# Substitutions in a nanobody against a bacterial phosphatase

The starting design is a 124-residue nanobody that sits against helices and loops of a bacterial 2,3-diketo-5-methylthio-1-phosphopentane phosphatase. All structures here are computed, and effects on binding are inferred from them rather than measured.

Target sequence: MNRNKQRKALVSDFDGTISKIDFFYFVIAKLLTESDIQPWLDYQEGKITHIEALTRIFKKIRLDKEDFHKLVLELPIEECFIDTVKYCNENNIDFYIVSAGADYYIKVILEHLKVQNLVKLISNKSCYSKEEGLQIIEPDKTSPFYSIEYGISKKLVVESVRKDSDFTVFAGDGRPDIEAARLADKVFAKDLLLDLCKEANIKAKELTSYGEILEYLKDE

Starting design: EVQLVESGGGVVQPGGSLRLSCAASGFNISLFDLYWYRQAAGIERELIASITSDGITEYVDSVKGRFTISRDNSENTMYLQMNSLRAEDTGLYYCTAIFYYSNSPKYRNSLEYWGQGTLVTVSS

Here is the predicted structure of the unmutated complex.
């Protein structure tokens, strides 16, 4: 076998995987009341799409931009995330963050952690103002990664990454991740994704902390 | 930025009463389940009273009938009314707020905030 160099990629979900709690639930817990969560309940009942539920809830935020950034930076992040990003950069492993959430809060966090130039972020475009809250910009239907349900198809992102990578690691925690997990060579899964992988006969290692991904990459 | 601040502790004689308050800032308590814990010297912290986001209360046997937990979501505050106090009620009292969420039926996750405690001393 004449492979001189194997090109590897890590494709990671953000909410509930890099962050310890989904930003959506964090906003609800910190800022909103029971009357504000109806769009999420409607999504769980199949009445509206995931992106529509997030759109309606994120529009309810009314902090000025400075206070919103403070809230975003309170989101708990996995301890080994920065170390994993640095390891990937030093070892020519492409690090992708793929998210069905909104890019604004992810960008604020990545810039604060000073890793924004070390990762490739693929998420729904968004903007923020006090008057309109966190607005998810209508997804571009011509995008190669378009999803009607989520705005961004994690499956299509992993398919694209695999064209340029010999080995792909995927990490995630929820239903949007299942088809991406099916395509990856190594899967780390927590919560709902772990159960879905078992049901679909997708081999996945249980993800209990982000440091397990770092240790896996080091042992390769 | 997030704080739970207990107040109302102090020294009281047996049979007396105290009202503890727990004021929240940096988050809204309305979706949280709220708890009081106490810790006597040399023993583990124990849960003594709870009130759910929809108002259901529970108490341990040692305080039933003497203590009442309540919440006022509009003032972002919860309370513990303590009556008929006994020497064994002496301890550091903590308030806790827990928001439960689930991405699936099998997995329940939480966001928890803890106060620093207020001292209650029951002595003759």
């Amino acid at each position: 076998m004449n492979r001189n160099k194997q090109r590897k990629a890590l494709v990671s979900d953000f909410d509930g995987t890099i962050s310890k709690i989904d930003f959506f639930y964090f906003v609800i817990a910190k800022l909103l009341t029971e009357s504000d969560i109806q769009p999420w309940l409607d999504y769980q009942e199949g009445k509206i799409t995931h992106i529509e539920a997030l759109t309606r809830i994120f529009k309810k935020i009314r902090l000025d931009k400075e206070d919103f950034h403070k809230l975003v930076l309170e989101l708990p992040i996995e301890e080994c995330f920065i170390d994993t990003v640095k390891y990937c950069n030093e070892n020519n492993i492409d690090f992708y963050i793929v998210s069905a959430g909104a890019d604004y809060y992810i960008k604020v966090i990545l810039e604060h952690l000073k890793v924004q130039n070390l990762v490739k972020l693929i998420s729904n475009k968004s903007c923020y103002s006090k008057e309109e809250g966190l607005q998810i910009i209508e997804p571009d239907k011509t995008s190669p990664f378009y999803s009607i349900e989520y705005g961004i198809s994690k499956k299509l992102v992993v398919e694209s990454v695999r064209k340029d990578s010999d080995f792909t690691v995927f990490a995630g925690d929820g239903r949007p991740d299942i088809e991406a997990a099916r395509l990856a060579d190594k899967v780390f899964a927590k919560d709902l994704l772990l159960d879905l992988c078992k049901e679909a006969n997708i081999k996945a290692k249980e993800l209990t902390s982000y440091g397990e991904i770092l240790e896996y990459l080091k042992d390769e | 930025e997030v704080q739970l601040v207990e107040s109302g502790g102090g020294v009281v004689q047996p049979g007396g009463s105290l009202r503890l308050s727990c004021a929240a800032s940096g988050f809204n308590i309305s979706l949280f389940d709220l708890y009081w814990y106490r810790q006597a010297a040399g023993i583990e912290r124990e849960l003594i009273a709870s009130i759910t986001s929809d108002g259901i209360t529970e108490y341990v046997d040692s305080v039933k009938g003497r203590f009442t937990i309540s919440r006022d979501n509009s003032e972002n505050t919860m309370y513990l009314q303590m009556n008929s106090l006994r020497a064994e009620d002496t301890g550091l009292y903590y308030c806790t707020a827990i928001f439960y969420y689930s991405n699936s039926p099998k997995y329940r996750n939480s966001l928890e905030y803890w106060g620093q405690g207020t001292l209650v001393t029951v002595s003759s």

Numbering is sequential along each chain, not by antibody convention. The binder's CDR1 loop lies along target residues Ile28 to Glu34, while CDR3 reaches from the target's Ile21, Tyr25 and Phe26 across to Asp191, Leu192 and Asp195. Each mutant is compared with the working design, the best so far.

## Leucine 111 to tyrosine

Leu111 in CDR3 rests against target Ile21 and Phe26. Tyrosine here is predicted to be harmful. The mutant has no reliable pose, but a larger, polar-tipped ring may fit this hydrophobic patch poorly.

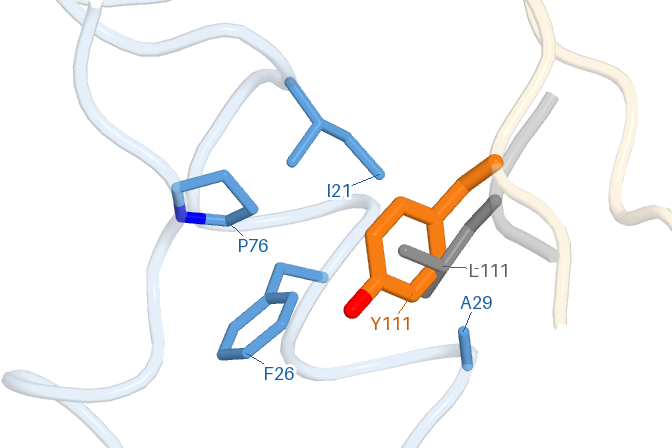
Leucine 111 to tyrosine, with the old side chain gray, the new one orange, and target residues, including Ile21 and Phe26, blue. Only one of the repeated predictions is pictured each time, with dashes for its possible hydrogen bonds; the text follows the consensus of the predictions, so the two can differ.

## Phenylalanine 99 to methionine

Phe99 in CDR3 touches target Tyr25 and Ala29. The substitution is predicted to be harmful, leaving the binder's placement uncertain. A flexible chain may cover this helix less well than a rigid ring.

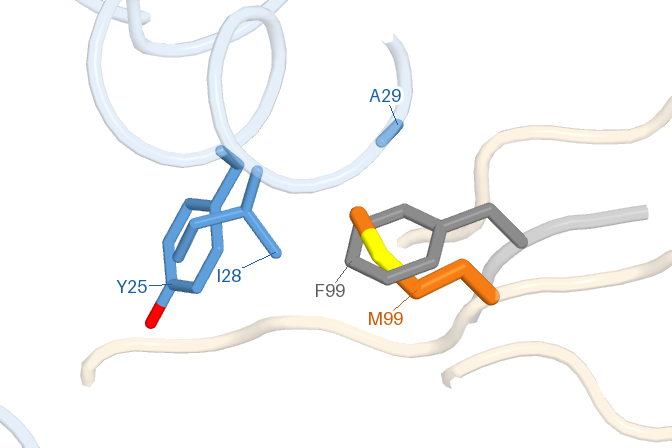
Phenylalanine 99 to methionine, beside target Tyr25, Ile28 and Ala29.

## Asparagine 109 to arginine

Asn109 in CDR3 hydrogen-bonds to target Asp191. Arginine is predicted to be helpful and enters the working design. It forms salt bridges with target Asp22, Asp173 and Asp191. Matching this acidic cluster probably outweighs repulsion from the target's nearby Lys190 and some lost packing by binder Phe99 and Leu111.

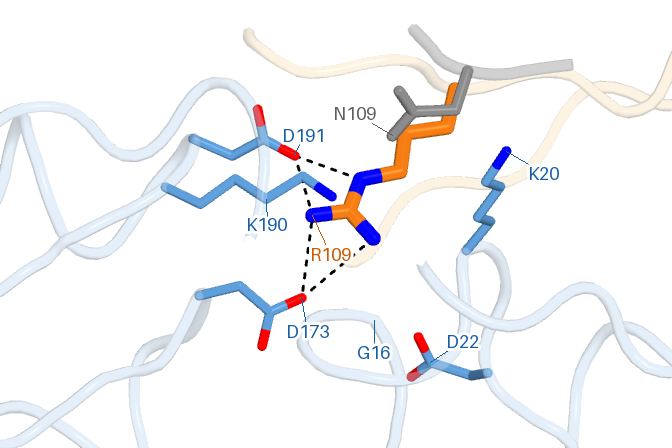
Asparagine 109 to arginine, among target Asp22, Asp173, Lys190 and Asp191.

## Serine 53 to lysine and tyrosine 107 to proline

Ser53 in CDR2 only grazes target Glu34, whereas Tyr107 in CDR3 lies against target Asp191, Leu192 and Asp195, hydrogen-bonding to the last. The pair is predicted to be very harmful. No dependable complex emerges. Proline may strip away those contacts and distort the loop, but its effect cannot be separated from lysine's.

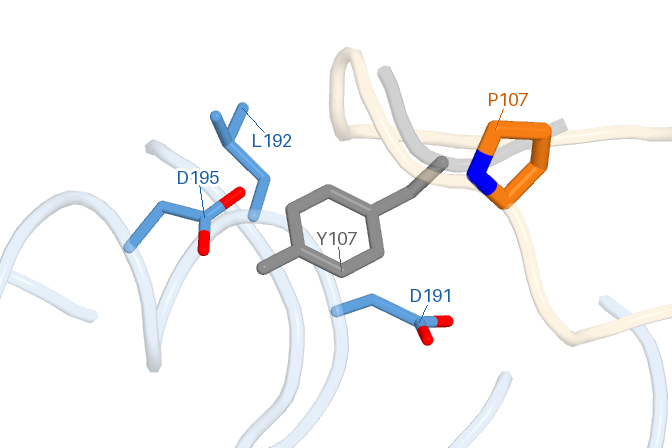
Tyrosine 107 to proline, beside target Asp191, Leu192 and Asp195.

## Asparagine 103 to lysine

In the working design, Asn103 of CDR3 hydrogen-bonds to target Tyr25. This substitution is predicted to be helpful and is carried forward. Lysine lies along Tyr25 and forms salt bridges with target Asp22 and Asp173, so charge pairing is again the likely benefit. In CDR1, Ser30 now reaches target Thr33, and binder Leu31 reaches target Leu32.

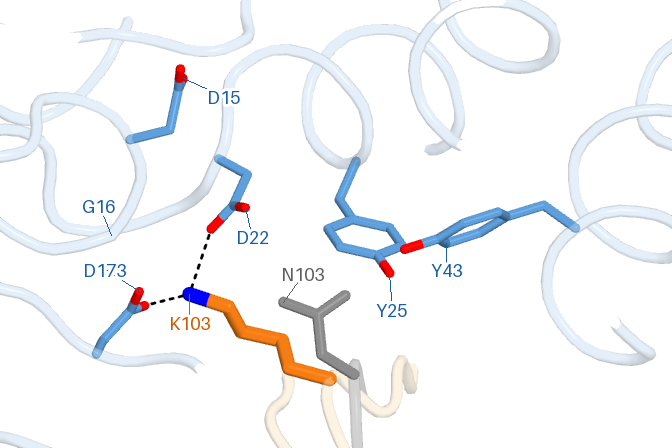
Asparagine 103 to lysine, near target Asp22, Tyr25 and Asp173.

## Leucine 31 to phenylalanine

The binder's Leu31 nestles among target Ile28, Leu32, Thr33, Glu34 and Ile37. A phenylalanine in its place is predicted to be harmful. The ring keeps the same neighbors, while contacts elsewhere are both gained and lost, so the cause is unclear.

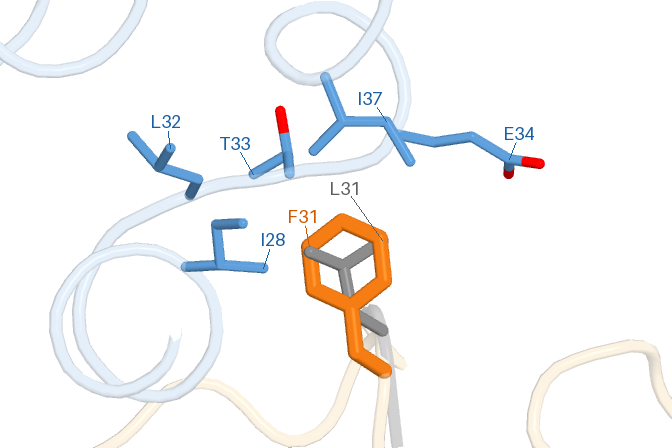
Leucine 31 to phenylalanine, among target Ile28, Leu32 and Ile37.

## Leucine 31 to valine

The same leucine, whose contacts extend to target Leu32 and Ile37, now becomes a smaller residue. Valine is predicted to be harmful, so leucine stays. The shorter chain misses both of those partners, which may outweigh new hydrogen bonds from binder Asn28 to the target backbone. With phenylalanine also disfavored, the site seems to prefer leucine's size and shape.

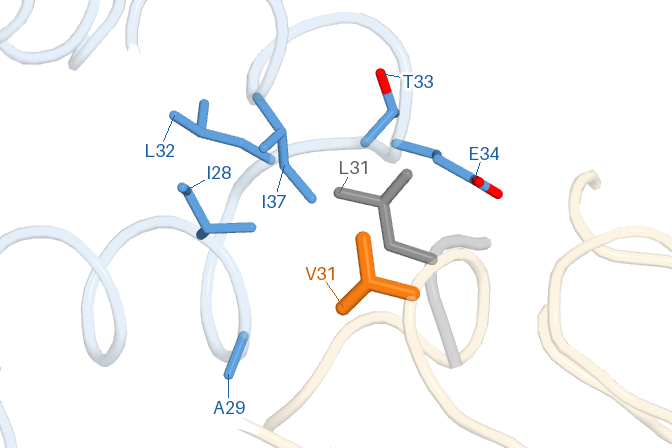
Leucine 31 to valine, among target Ile28, Leu32 and Ile37.

## Tyrosine 101 to methionine

Tyr101 in CDR3 leans on target Ile21 and Tyr25. This single substitution is predicted to be very harmful. The binder can no longer be placed with confidence, suggesting that the aromatic ring helps anchor the loop.

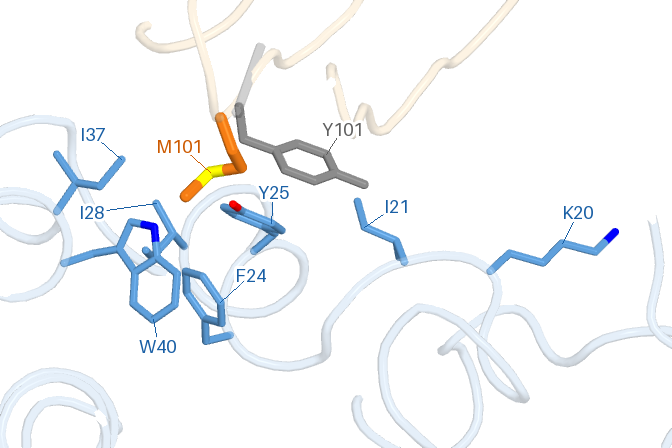
Tyrosine 101 to methionine, near target Ile21 and Tyr25.

## Phenylalanine 27 to leucine

Phe27 in CDR1 lies against target Lys30. The change is predicted to be harmful. Leucine still touches Lys30, but binder Ser30, Leu31 and Phe99 lose contact with target Thr33, Leu32 and Trp40, respectively. Although other contacts form, the ring may be better at holding CDR1 in shape.

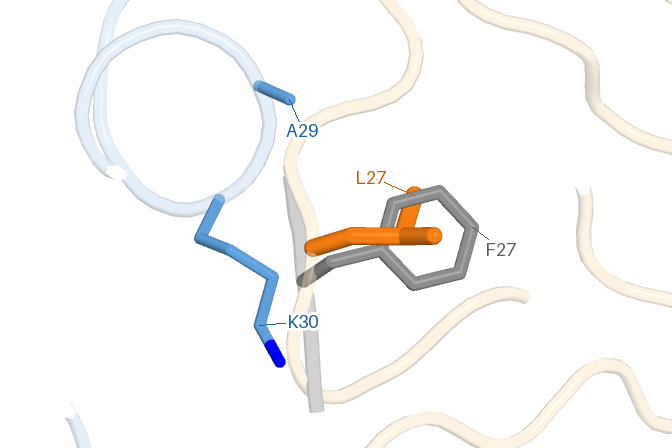
Phenylalanine 27 to leucine, beside target Ala29 and Lys30.

## Serine 30 to leucine and leucine 31 to tyrosine

In CDR1, Ser30 touches target Thr33, and Leu31 occupies the patch around target Ile28 and Ile37. Enlarging both is predicted to be very harmful. Crowding is plausible, but no trustworthy pose is available, and neither substitution can be singled out.

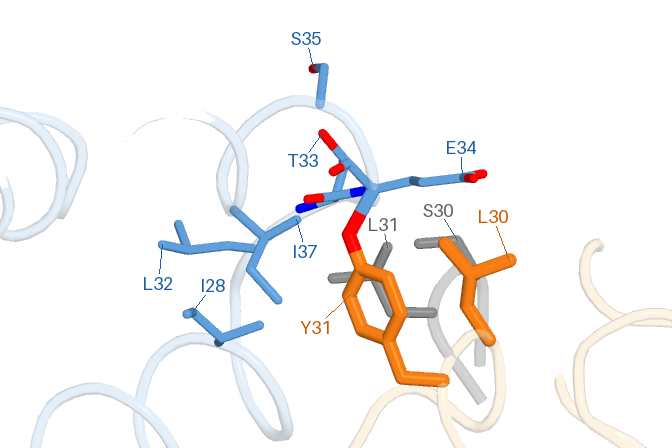
Serine 30 to leucine and leucine 31 to tyrosine, near target Ile28, Thr33 and Ile37.

## Phenylalanine 99 to serine and leucine 111 to phenylalanine

Binder Phe99 now contacts target Ile28, Ala29 and Trp40, while binder Leu111 contacts target Ile21. Together the substitutions are predicted to be very harmful, and the complex is poorly defined. Either could contribute, since serine gives up hydrophobic surface and phenylalanine adds bulk where tyrosine is also disfavored.

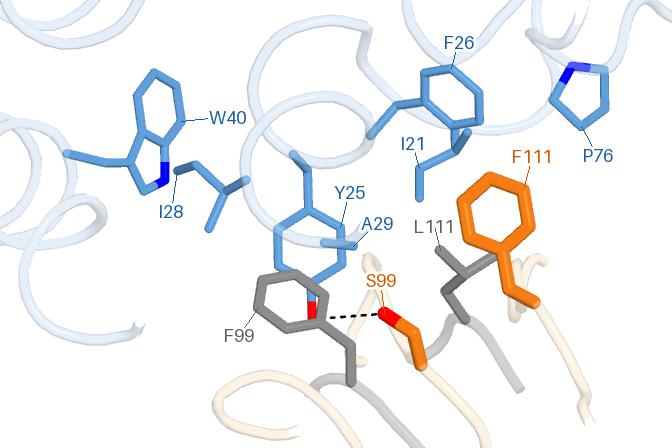
Phenylalanine 99 to serine and leucine 111 to phenylalanine, near target Ile21, Ile28, Ala29 and Trp40.

## Leucine 31 to valine and arginine 109 to histidine

Binder Leu31 sits in its patch around target Ile28, and binder Arg109 at this stage makes a salt bridge only with target Asp191. The combination is predicted to be very harmful. Valine retains just target Thr33 and Glu34, and histidine offers Asp191 a hydrogen bond instead. Because valine alone costs less, losing arginine's charge probably adds to the damage.

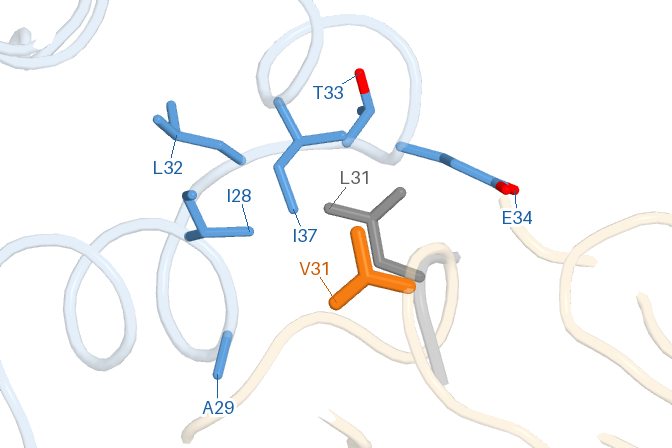
Leucine 31 to valine, beside target Ile28, Thr33 and Glu34.

## Phenylalanine 32 to tryptophan and lysine 103 to tyrosine

Phe32 in CDR1 touches target Ala29, while binder Lys103 pairs with target Asp22 and Asp173 and lies along Tyr25. The double substitution is predicted to be helpful, and both changes are kept. Tryptophan stays against Ala29 and adds a hydrogen bond to its backbone. Tyrosine gives up the salt bridges but hydrogen-bonds to Asp22 and rests against it and Tyr25. Rings that also hydrogen-bond may suit these sites, though neither can take sole credit.

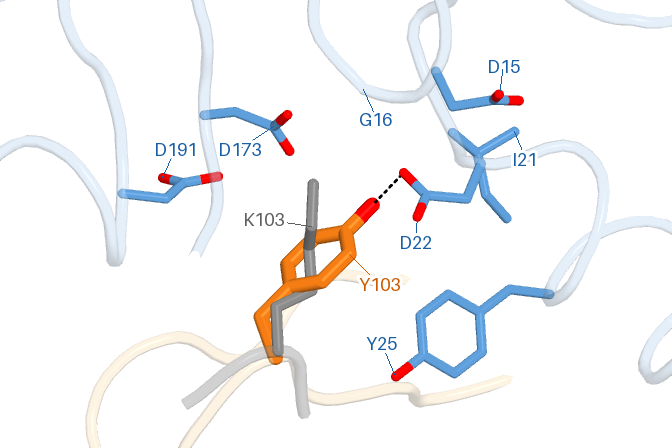
Lysine 103 to tyrosine, near target Asp22, Tyr25 and Asp173.

## Serine 102 to glycine

Ser102 in CDR3 hydrogen-bonds through its backbone to target Tyr25. Glycine is predicted to be harmless, with essentially no change, so serine stays. Glycine only brushes target Tyr25 and Gln44, and binder Tyr103 loses its contacts with target Asp22 and Tyr25. The contacts do not explain why this costs so little.

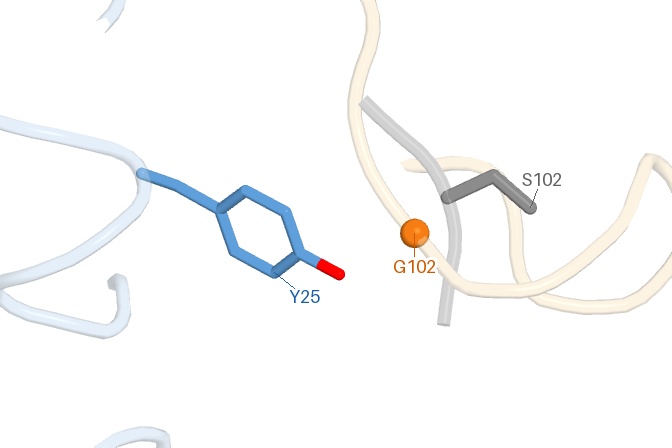
Serine 102 to glycine, beside target Tyr25.

## The final design

The best design combines phenylalanine 32 to tryptophan, asparagine 103 to tyrosine (by way of lysine) and asparagine 109 to arginine. It is predicted to bind far better than the start, with a confidently modelled interface.

Final design: EVQLVESGGGVVQPGGSLRLSCAASGFNISLWDLYWYRQAAGIERELIASITSDGITEYVDSVKGRFTISRDNSENTMYLQMNSLRAEDTGLYYCTAIFYYSYSPKYRRSLEYWGQGTLVTVSS

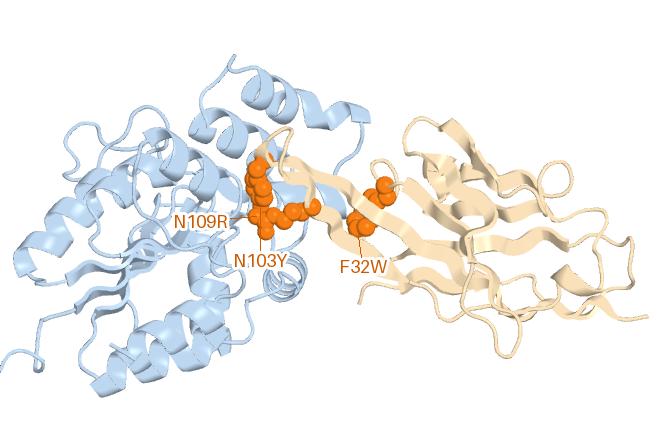
The final complex, with the target pale blue, the binder pale orange, and side chains that differ from the start as orange spheres.

## What this target wants from a binder

The predictions favor hydrophobic packing along target residues Ile21 to Trp40, supplied by aromatic rings at binder positions 27, 99 and 101 and leucines at 31 and 111. Toward the target's acidic residues, they favor binder Arg109 paired with Asp191, while binder Lys106 and Tyr107 remain against Asp195. The binder's Trp32 and Tyr103 are favored as a pair, and position 102 tolerates glycine.

The same predictions argue against swapping the rings at 27, 99 or 101 for nonaromatic chains, making position 31 larger or smaller, or placing a ring at 111. Proline at 107 and histidine at 109 also look unfavorable, although each appears only alongside another substitution.